Mutating a minibinder against a Trichonephila clavata Sm protein

The binder covers a surface of strands and nearby loops on an Sm domain-containing protein from Trichonephila clavata. All structures and binding outcomes here are computed predictions, and none comes from an assay.

Target sequence: MSATVDNVPIVNPRPFLRSLVGKWVIMKLKWGLTLKGRLVISDQYVNIQLDLVEIYDGETLLSHTHTILIRCNSMVYIHELHDEECEKIVSNWQSRGEFHEIQQQG

Starting 90-residue binder: SSYIDFLLKAEESGKVILVEADFLKEVLEELKEDKSISDEEIKKLYKAITKSEKNKKKLYKKAKGDFRKELEDQLRVIKEAKEYIEKRLQ

In silico complex, binder last:
């Protein structure tokens, strides 16, 4: 099994990632970039797909894209977004007229 | 190799790939060592990295700090990979 760090156990990351599928998440990348999006897939090759993604440098929105595929080794941490942030990111996408609900489309 | 297959799958799906420069260096080394990769797969890989290059250049215009430095490294490796592929396909 794995060691515990602070308030969160350190375990095999694949079960934790699977628990986040379908949820809105925030992900920190090694180079300081922050992604907010909906976790769609975490496959057996440790690849992560996010949909409806906003790309941040600190608090500055740099760009947005419908889909990003990332290798897990680029990730520093990932966790679920709070409800207030979920509402904000959904509102942002709605205002762009590009909102695509994954459940509604597939 | 799984790294080249990963990029080819992303291209087929039209996805934008955010990968670190060290990963791209590994892909380039695999490409140089594995001569059995078909010309068709090499052309698909070339298309994928060219698309990635375009997206990374757009991000670079806005990027700052460590991310900007990382993008510089990524773009450098991509240029090297494109040059290698172009020669290999000639």
């Amino acid at each position: 099994m794995s060691a515990t760090v602070d308030n969160v156990p350190i375990v095999n990351p694949r079960p934790f990632l699977r628990s986040l599928v379908g949820k809105w998440v925030i992900m920190k990348l090694k180079w300081g970039l922050t992604l907010k999006g909906r976790l769609v897939i975490s496959d057996q090759y440790v690849n992560i797909q996010l949909d409806l993604v906003e790309i941040y440098d600190g608090e500055t929105l740099l760009s947005h894209t419908h889909t990003i595929l990332i290798r897990c080794n680029s990730m520093v941490y990932i966790h679920e977004l709070h409800d207030e942030e979920c509402e904000k990111i959904v509102s942002n996408w709605q205002s762009r007229g590009e909102f695509h609900e994954i459940q509604q489309q597939g | 190799s799984s790294y080249i297959d990963f990029l080819l799958k992303a291209e087929e799906s039209g996805k934008v790939i955010l990968v670190e420069a060290d990963f791209l260096k590994e892909v380039l080394e695999e490409l140089k060592e594995d001569k059995s990769i078909s010309d068709e797969e090499i052309k698909k890989l070339y298309k994928a990295i060219t698309k990635s290059e375009k997206n990374k250049k757009k991000l670079y215009k806005k990027a700052k700090g460590d991310f900007r430095k990382e993008l510089e490294d990524q773009l450098r490796v991509i240029k090297e990979a494109k040059e290698y592929i172009e020669k290999r396909l000639q």

Each candidate mutates the baseline, the best binder so far, and is compared with it.

1. Q: What follows from two loop mutations, lysine 15 to leucine and glutamate 20 to tyrosine? A: Predicted binding is reduced. Lys15 grazes target Thr67 and Glu20 rests against target Trp31, but the candidate cannot be placed reliably, so its contacts are unknown.

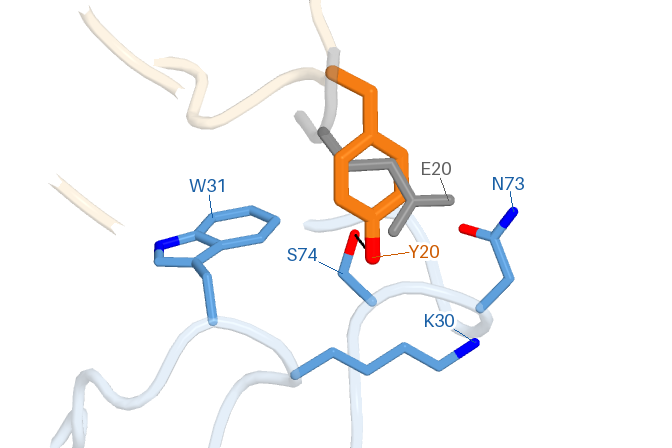
Glutamate 20 (old side chain, gray) to tyrosine (new, orange), with target Trp31 and Ser74 (blue). These views use one predicted model apiece and draw its polar contacts as dashes; some don't hold up in repeat predictions, and the text doesn't count them.

2. Q: What about phenylalanine 67 to tyrosine and glutamate 70 to aspartate, in helix 4? A: The modelled interface deteriorates, leaving no dependable pose. Both original residues touch target Trp31, and Phe67 also meets target Leu33 and Leu62, a greasy patch that may disfavor a hydroxyl.

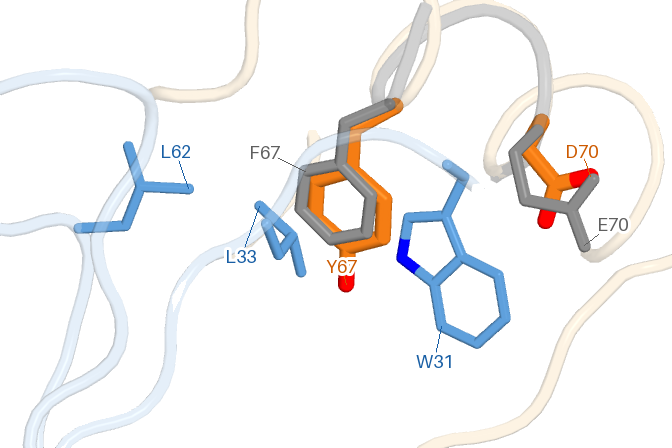
Phenylalanine 67 to tyrosine and glutamate 70 to aspartate, with target Trp31, Leu33 and Leu62.

3. Q: How does valine 16 to lysine, in a loop, fare with glutamate 26 to aspartate, in helix 2? A: Predicted binding is improved, making this the baseline. Val16 only brushes the target, whereas Lys16 hydrogen-bonds through its backbone to target Thr65, His66 and Thr67. Asp26 gains a salt bridge to target Arg71, where Glu26 has no steady contact. Either mutation could be responsible.

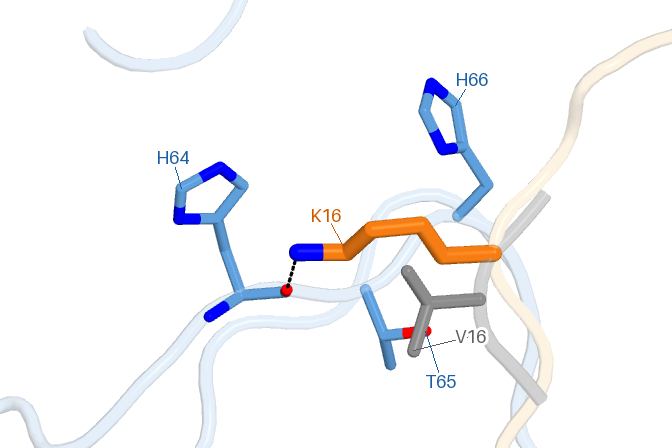
Valine 16 to lysine, overlaid on the new pose beside target His64, Thr65 and His66.

4. Q: And tyrosine 3 to arginine with phenylalanine 6 to tyrosine, in helix 1? A: The candidate is inferior by the score. Arg3 trades a glancing contact with target Arg71 for a hydrogen bond to target Tyr45, while Tyr6 adds one to target Gln49. Binder Lys62 loses its bond to target Leu62, possibly offsetting these gains.

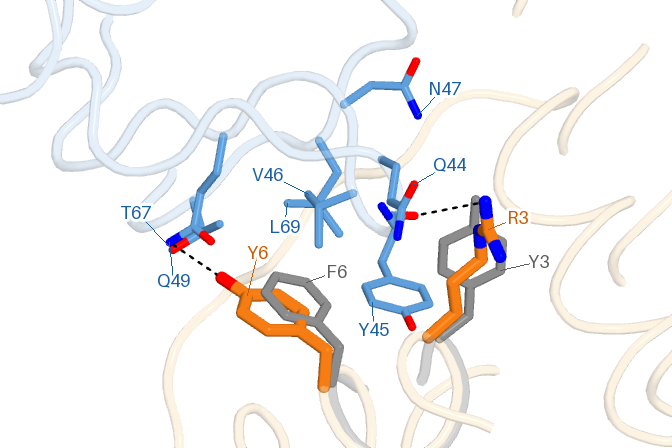
Tyrosine 3 to arginine and phenylalanine 6 to tyrosine, with target Tyr45, Gln49 and Leu69.

5. Q: What comes of leucine 18 to lysine, in the strand, and aspartate 22 to asparagine, in helix 2? A: Predicted binding is greatly reduced, and placement becomes uncertain. Leu18 pairs its backbone with target Thr67 and Leu69 and covers target Ile68, where burying a charge is probably costly. Asp22 merely skims target Arg71.

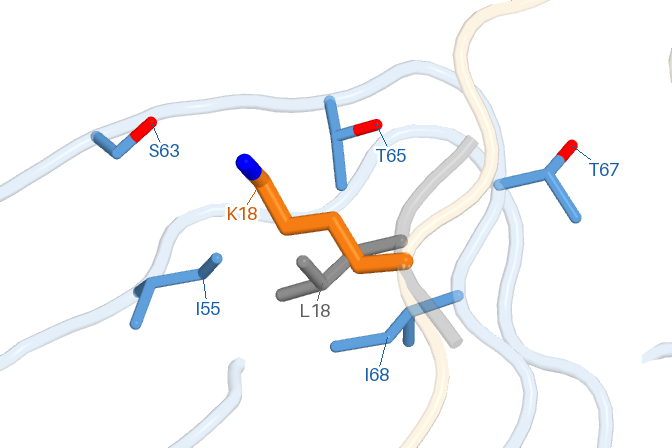
Leucine 18 to lysine, with target Thr67 and Ile68.

6. Q: What do tyrosine 3 to phenylalanine and lysine 16 to alanine do? A: They are expected to reduce affinity. Phe3 finds target Tyr45, but Ala16 keeps only the backbone bond to target Thr67. Losing target Thr65 and His66 is a plausible cause.

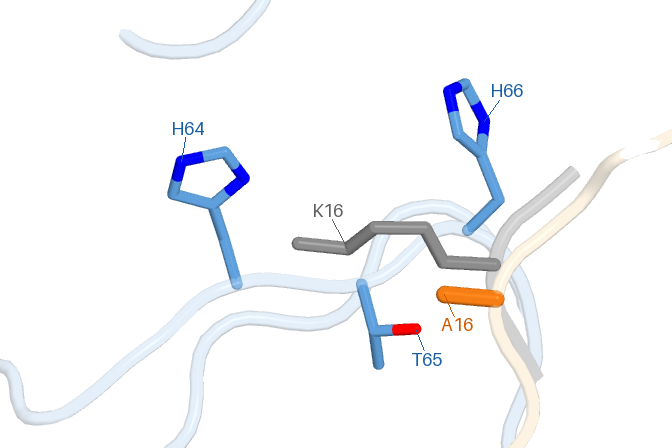
Lysine 16 to alanine, with target Thr65 and His66.

7. Q: How about lysine 16 to valine, with aspartate 66 to glutamate in helix 4? A: The pair is predicted to diminish binding. Either acid touches target Trp31, while Val16 gives up the bonds to target Thr65 and His66. This suggests lysine helps position the loop's backbone.

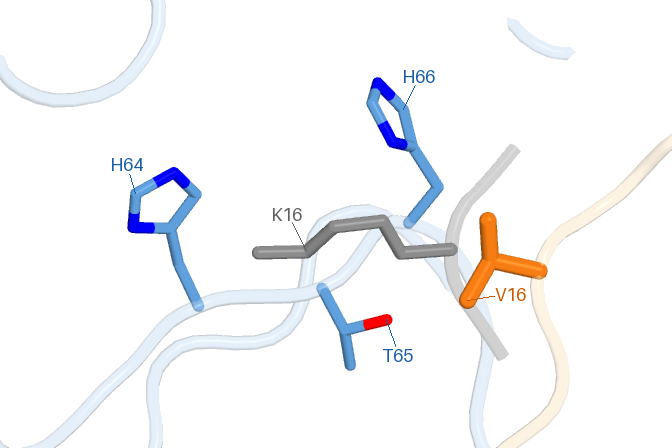
Lysine 16 to valine, with target Thr65 and His66.

8. Q: What happens with lysine 15 to arginine and aspartate 22 to arginine? A: Predicted binding is essentially unchanged, and the baseline stays. Lys15 leans on target His66, whereas Arg15 hydrogen-bonds to target Gln49 and lies against Thr67 and Leu69. Arg22 loses a faint contact with target Arg71.

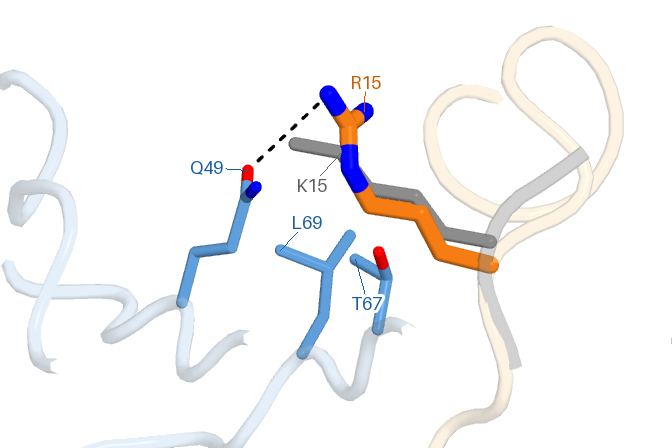
Lysine 15 to arginine, overlaid on the new pose beside target Gln49, Thr67 and Leu69.

9. Q: And glutamate 20 to leucine, with phenylalanine 23 to tyrosine in helix 2? A: The modelled interface deteriorates sharply, with no trustworthy pose. Glu20 hydrogen-bonds to target Ser74 and the Arg71 backbone, which a leucine side chain cannot do. Phe23 sits against target Leu69 and Arg71, where an added hydroxyl may also fit poorly.

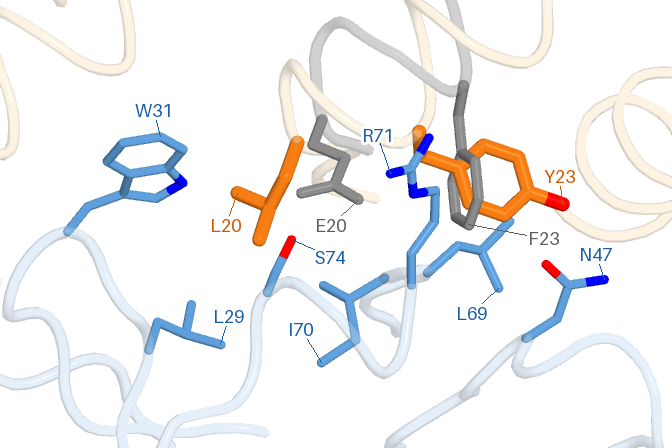
Glutamate 20 to leucine and phenylalanine 23 to tyrosine, with target Leu69, Arg71 and Ser74.

10. Q: What follows from phenylalanine 6 to methionine and, in a loop, glutamate 12 to lysine? A: Predicted binding is greatly improved, and both are kept. Phe6 touches target Leu69, while flexible Met6 reaches target Ile41 and Asn47. Binder Tyr3, Leu7 and Lys16 gain packing on target Asn47, Leu69 and His66, respectively. Helix 1 may seat better, though Lys12 could contribute despite lacking steady contact, as Glu12 does.

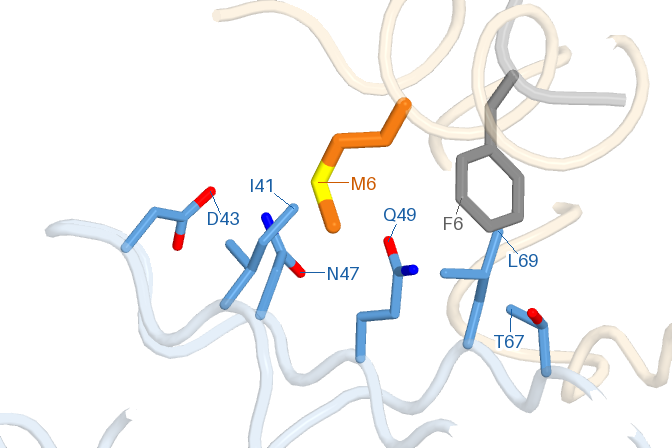
Phenylalanine 6 to methionine, with target Ile41, Asn47 and Leu69.

11. Q: How do tyrosine 3 to histidine and phenylalanine 23 to methionine fare? A: This candidate is inferior by the score. His3 replaces packing on target Asn47 with a hydrogen bond. Met23 retains target Asn47 and Leu69 and adds Ile70 and Arg71. These contacts do not explain the decline.

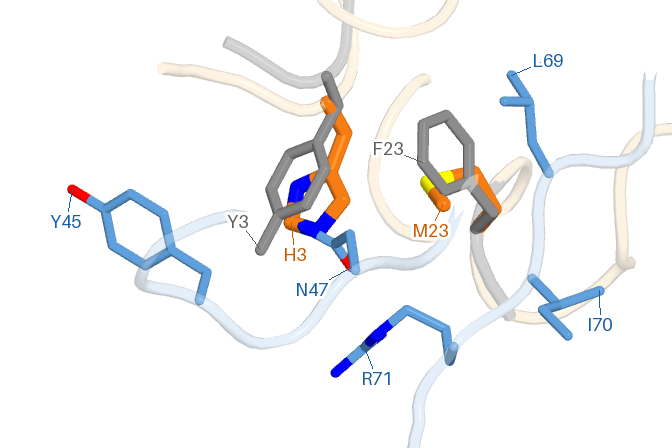
Tyrosine 3 to histidine and phenylalanine 23 to methionine, with target Asn47, Leu69 and Ile70.

12. Q: What about leucine 18 to lysine with glutamate 70 to phenylalanine? A: They are expected to reduce affinity severely, and no convincing pose emerges. Leu18 covers target Thr65 and Ile68, and Glu70 meets target Trp31. Lys18, shared with candidate 5, is the likelier culprit.

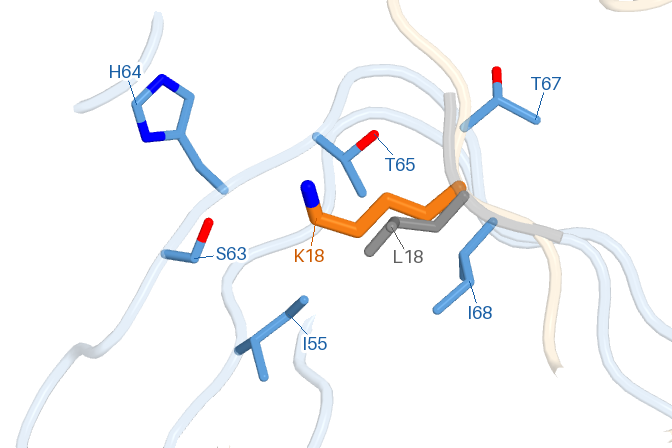
Leucine 18 to lysine, with target Thr65 and Ile68.

13. Q: What comes of lysine 15 to arginine and leucine 18 to valine? A: The modelled interface improves, and both enter the baseline. Arg15 keeps target His66 and adds a salt bridge to target Glu101. Val18, smaller but still nonpolar, preserves leucine's packing and strand pairing, while binder Leu59 gains target Ile55 and Leu62. Neither mutation can be credited alone.

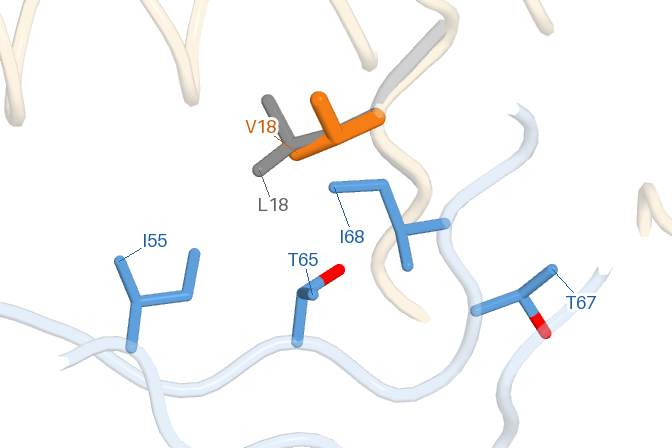
Leucine 18 to valine, with target Ile55, Thr65 and Ile68.

14. Q: And lysine 16 to glutamine with phenylalanine 23 to asparagine? A: Predicted binding is drastically reduced, without a reliable placement. Lys16 bonds along target His64 to Thr67, and Phe23 covers target Asn47, Leu69 and Arg71. Small, polar asparagine probably cannot replace that ring, and glutamine may unsettle the loop.

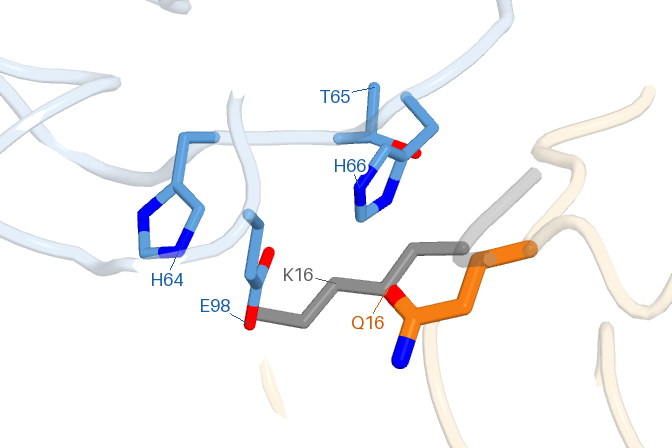
Lysine 16 to glutamine, with target His64, Thr65 and His66.

15. Q: What do tyrosine 3 to lysine and phenylalanine 67 to leucine do? A: They are predicted to boost binding and are carried forward. Lys3 adds a hydrogen bond to target Asn47. Leu67 retains target Trp31 and Leu33 and adds Gly32 and Asp57, while binder Glu20 and Leu71 make new contacts with target Trp31. These gains apparently outweigh losses that include binder Arg15's salt bridge.

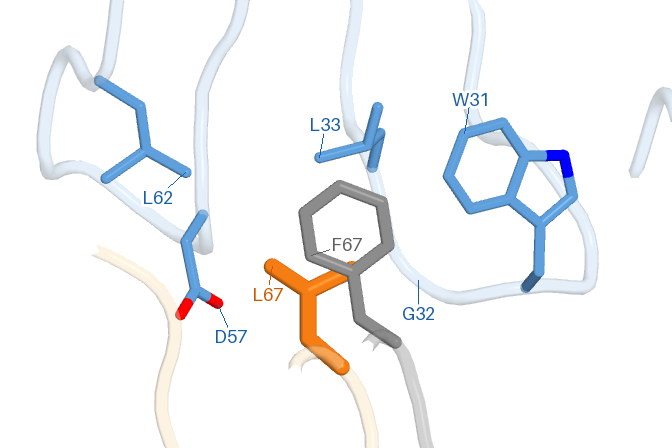
Phenylalanine 67 to leucine, with target Trp31, Gly32, Leu33 and Asp57.

16. Q: How about leucine 7 to phenylalanine, in helix 1, and isoleucine 17 to threonine, in the strand? A: The modelled interface deteriorates. Phe7 still meets target Leu69 and Thr17 still meets target Thr67, but Ile17's backbone bond to target Thr65 disappears, perhaps loosening the strand. Binder Lys16 does gain a bond to the target's His64 backbone.

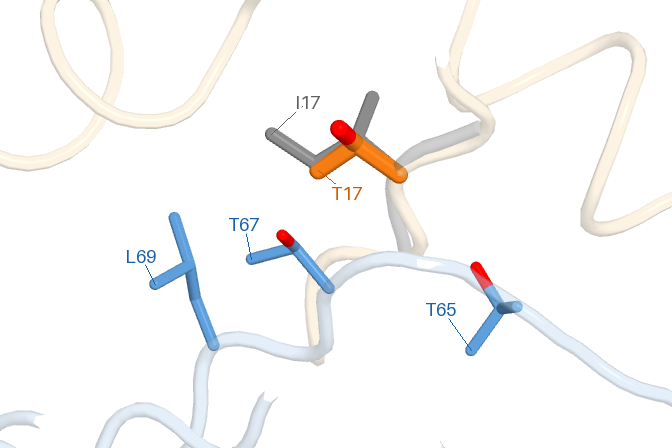
Isoleucine 17 to threonine, with target Thr65, Thr67 and Leu69.

17. Q: What happens with glutamate 20 to arginine and phenylalanine 23 to leucine? A: The candidate is far inferior by the score, and its pose is unresolved. Glu20 hydrogen-bonds to target Trp31, Ser74 and the Arg71 backbone, a site that probably needs an acceptor, whereas arginine is a donor. Leucine may also cover target Asn47, Leu69 and Ile70 less well than Phe23.

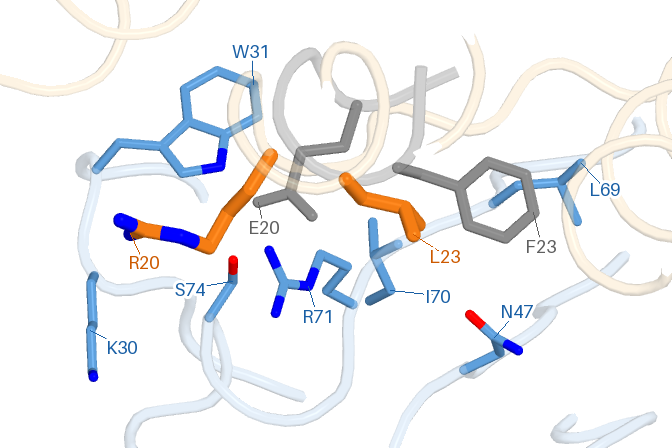
Glutamate 20 to arginine and phenylalanine 23 to leucine, overlaid on the baseline pose beside target Trp31, Leu69 and Ser74.

Candidate 15 is the best overall, with a confidently modelled interface and predicted binding greatly improved over the start: SSKIDMLLKAEKSGRKIVVEADFLKDVLEELKEDKSISDEEIKKLYKAITKSEKNKKKLYKKAKGDLRKELEDQLRVIKEAKEYIEKRLQ

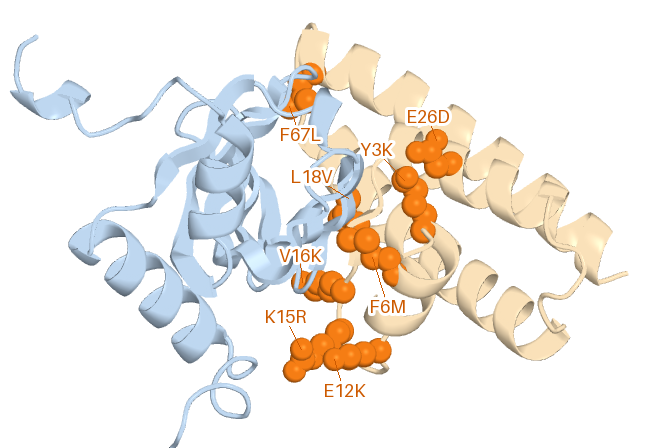
The final complex, with the target pale blue, the binder pale orange and mutated side chains as orange spheres.

The predictions favor a binder whose residues 16 to 20 bond along target Thr65 to Leu69, with lysine at 16, isoleucine at 17, nonpolar valine or leucine at 18, and glutamate at 20. On one flank, they favor binder Lys3, Met6 and Phe23 around target Asn47 and Leu69, and binder Asp26 opposite target Arg71. On the other, they favor leucine at binder position 67 against target Trp31 and Leu33.

Because the mutations come in pairs, each preference is an inference. On that basis, the predictions argue against a charge at binder position 18, replacing Lys16, Glu20 or Phe23, and adding hydroxyls at positions 6, 17 or 67.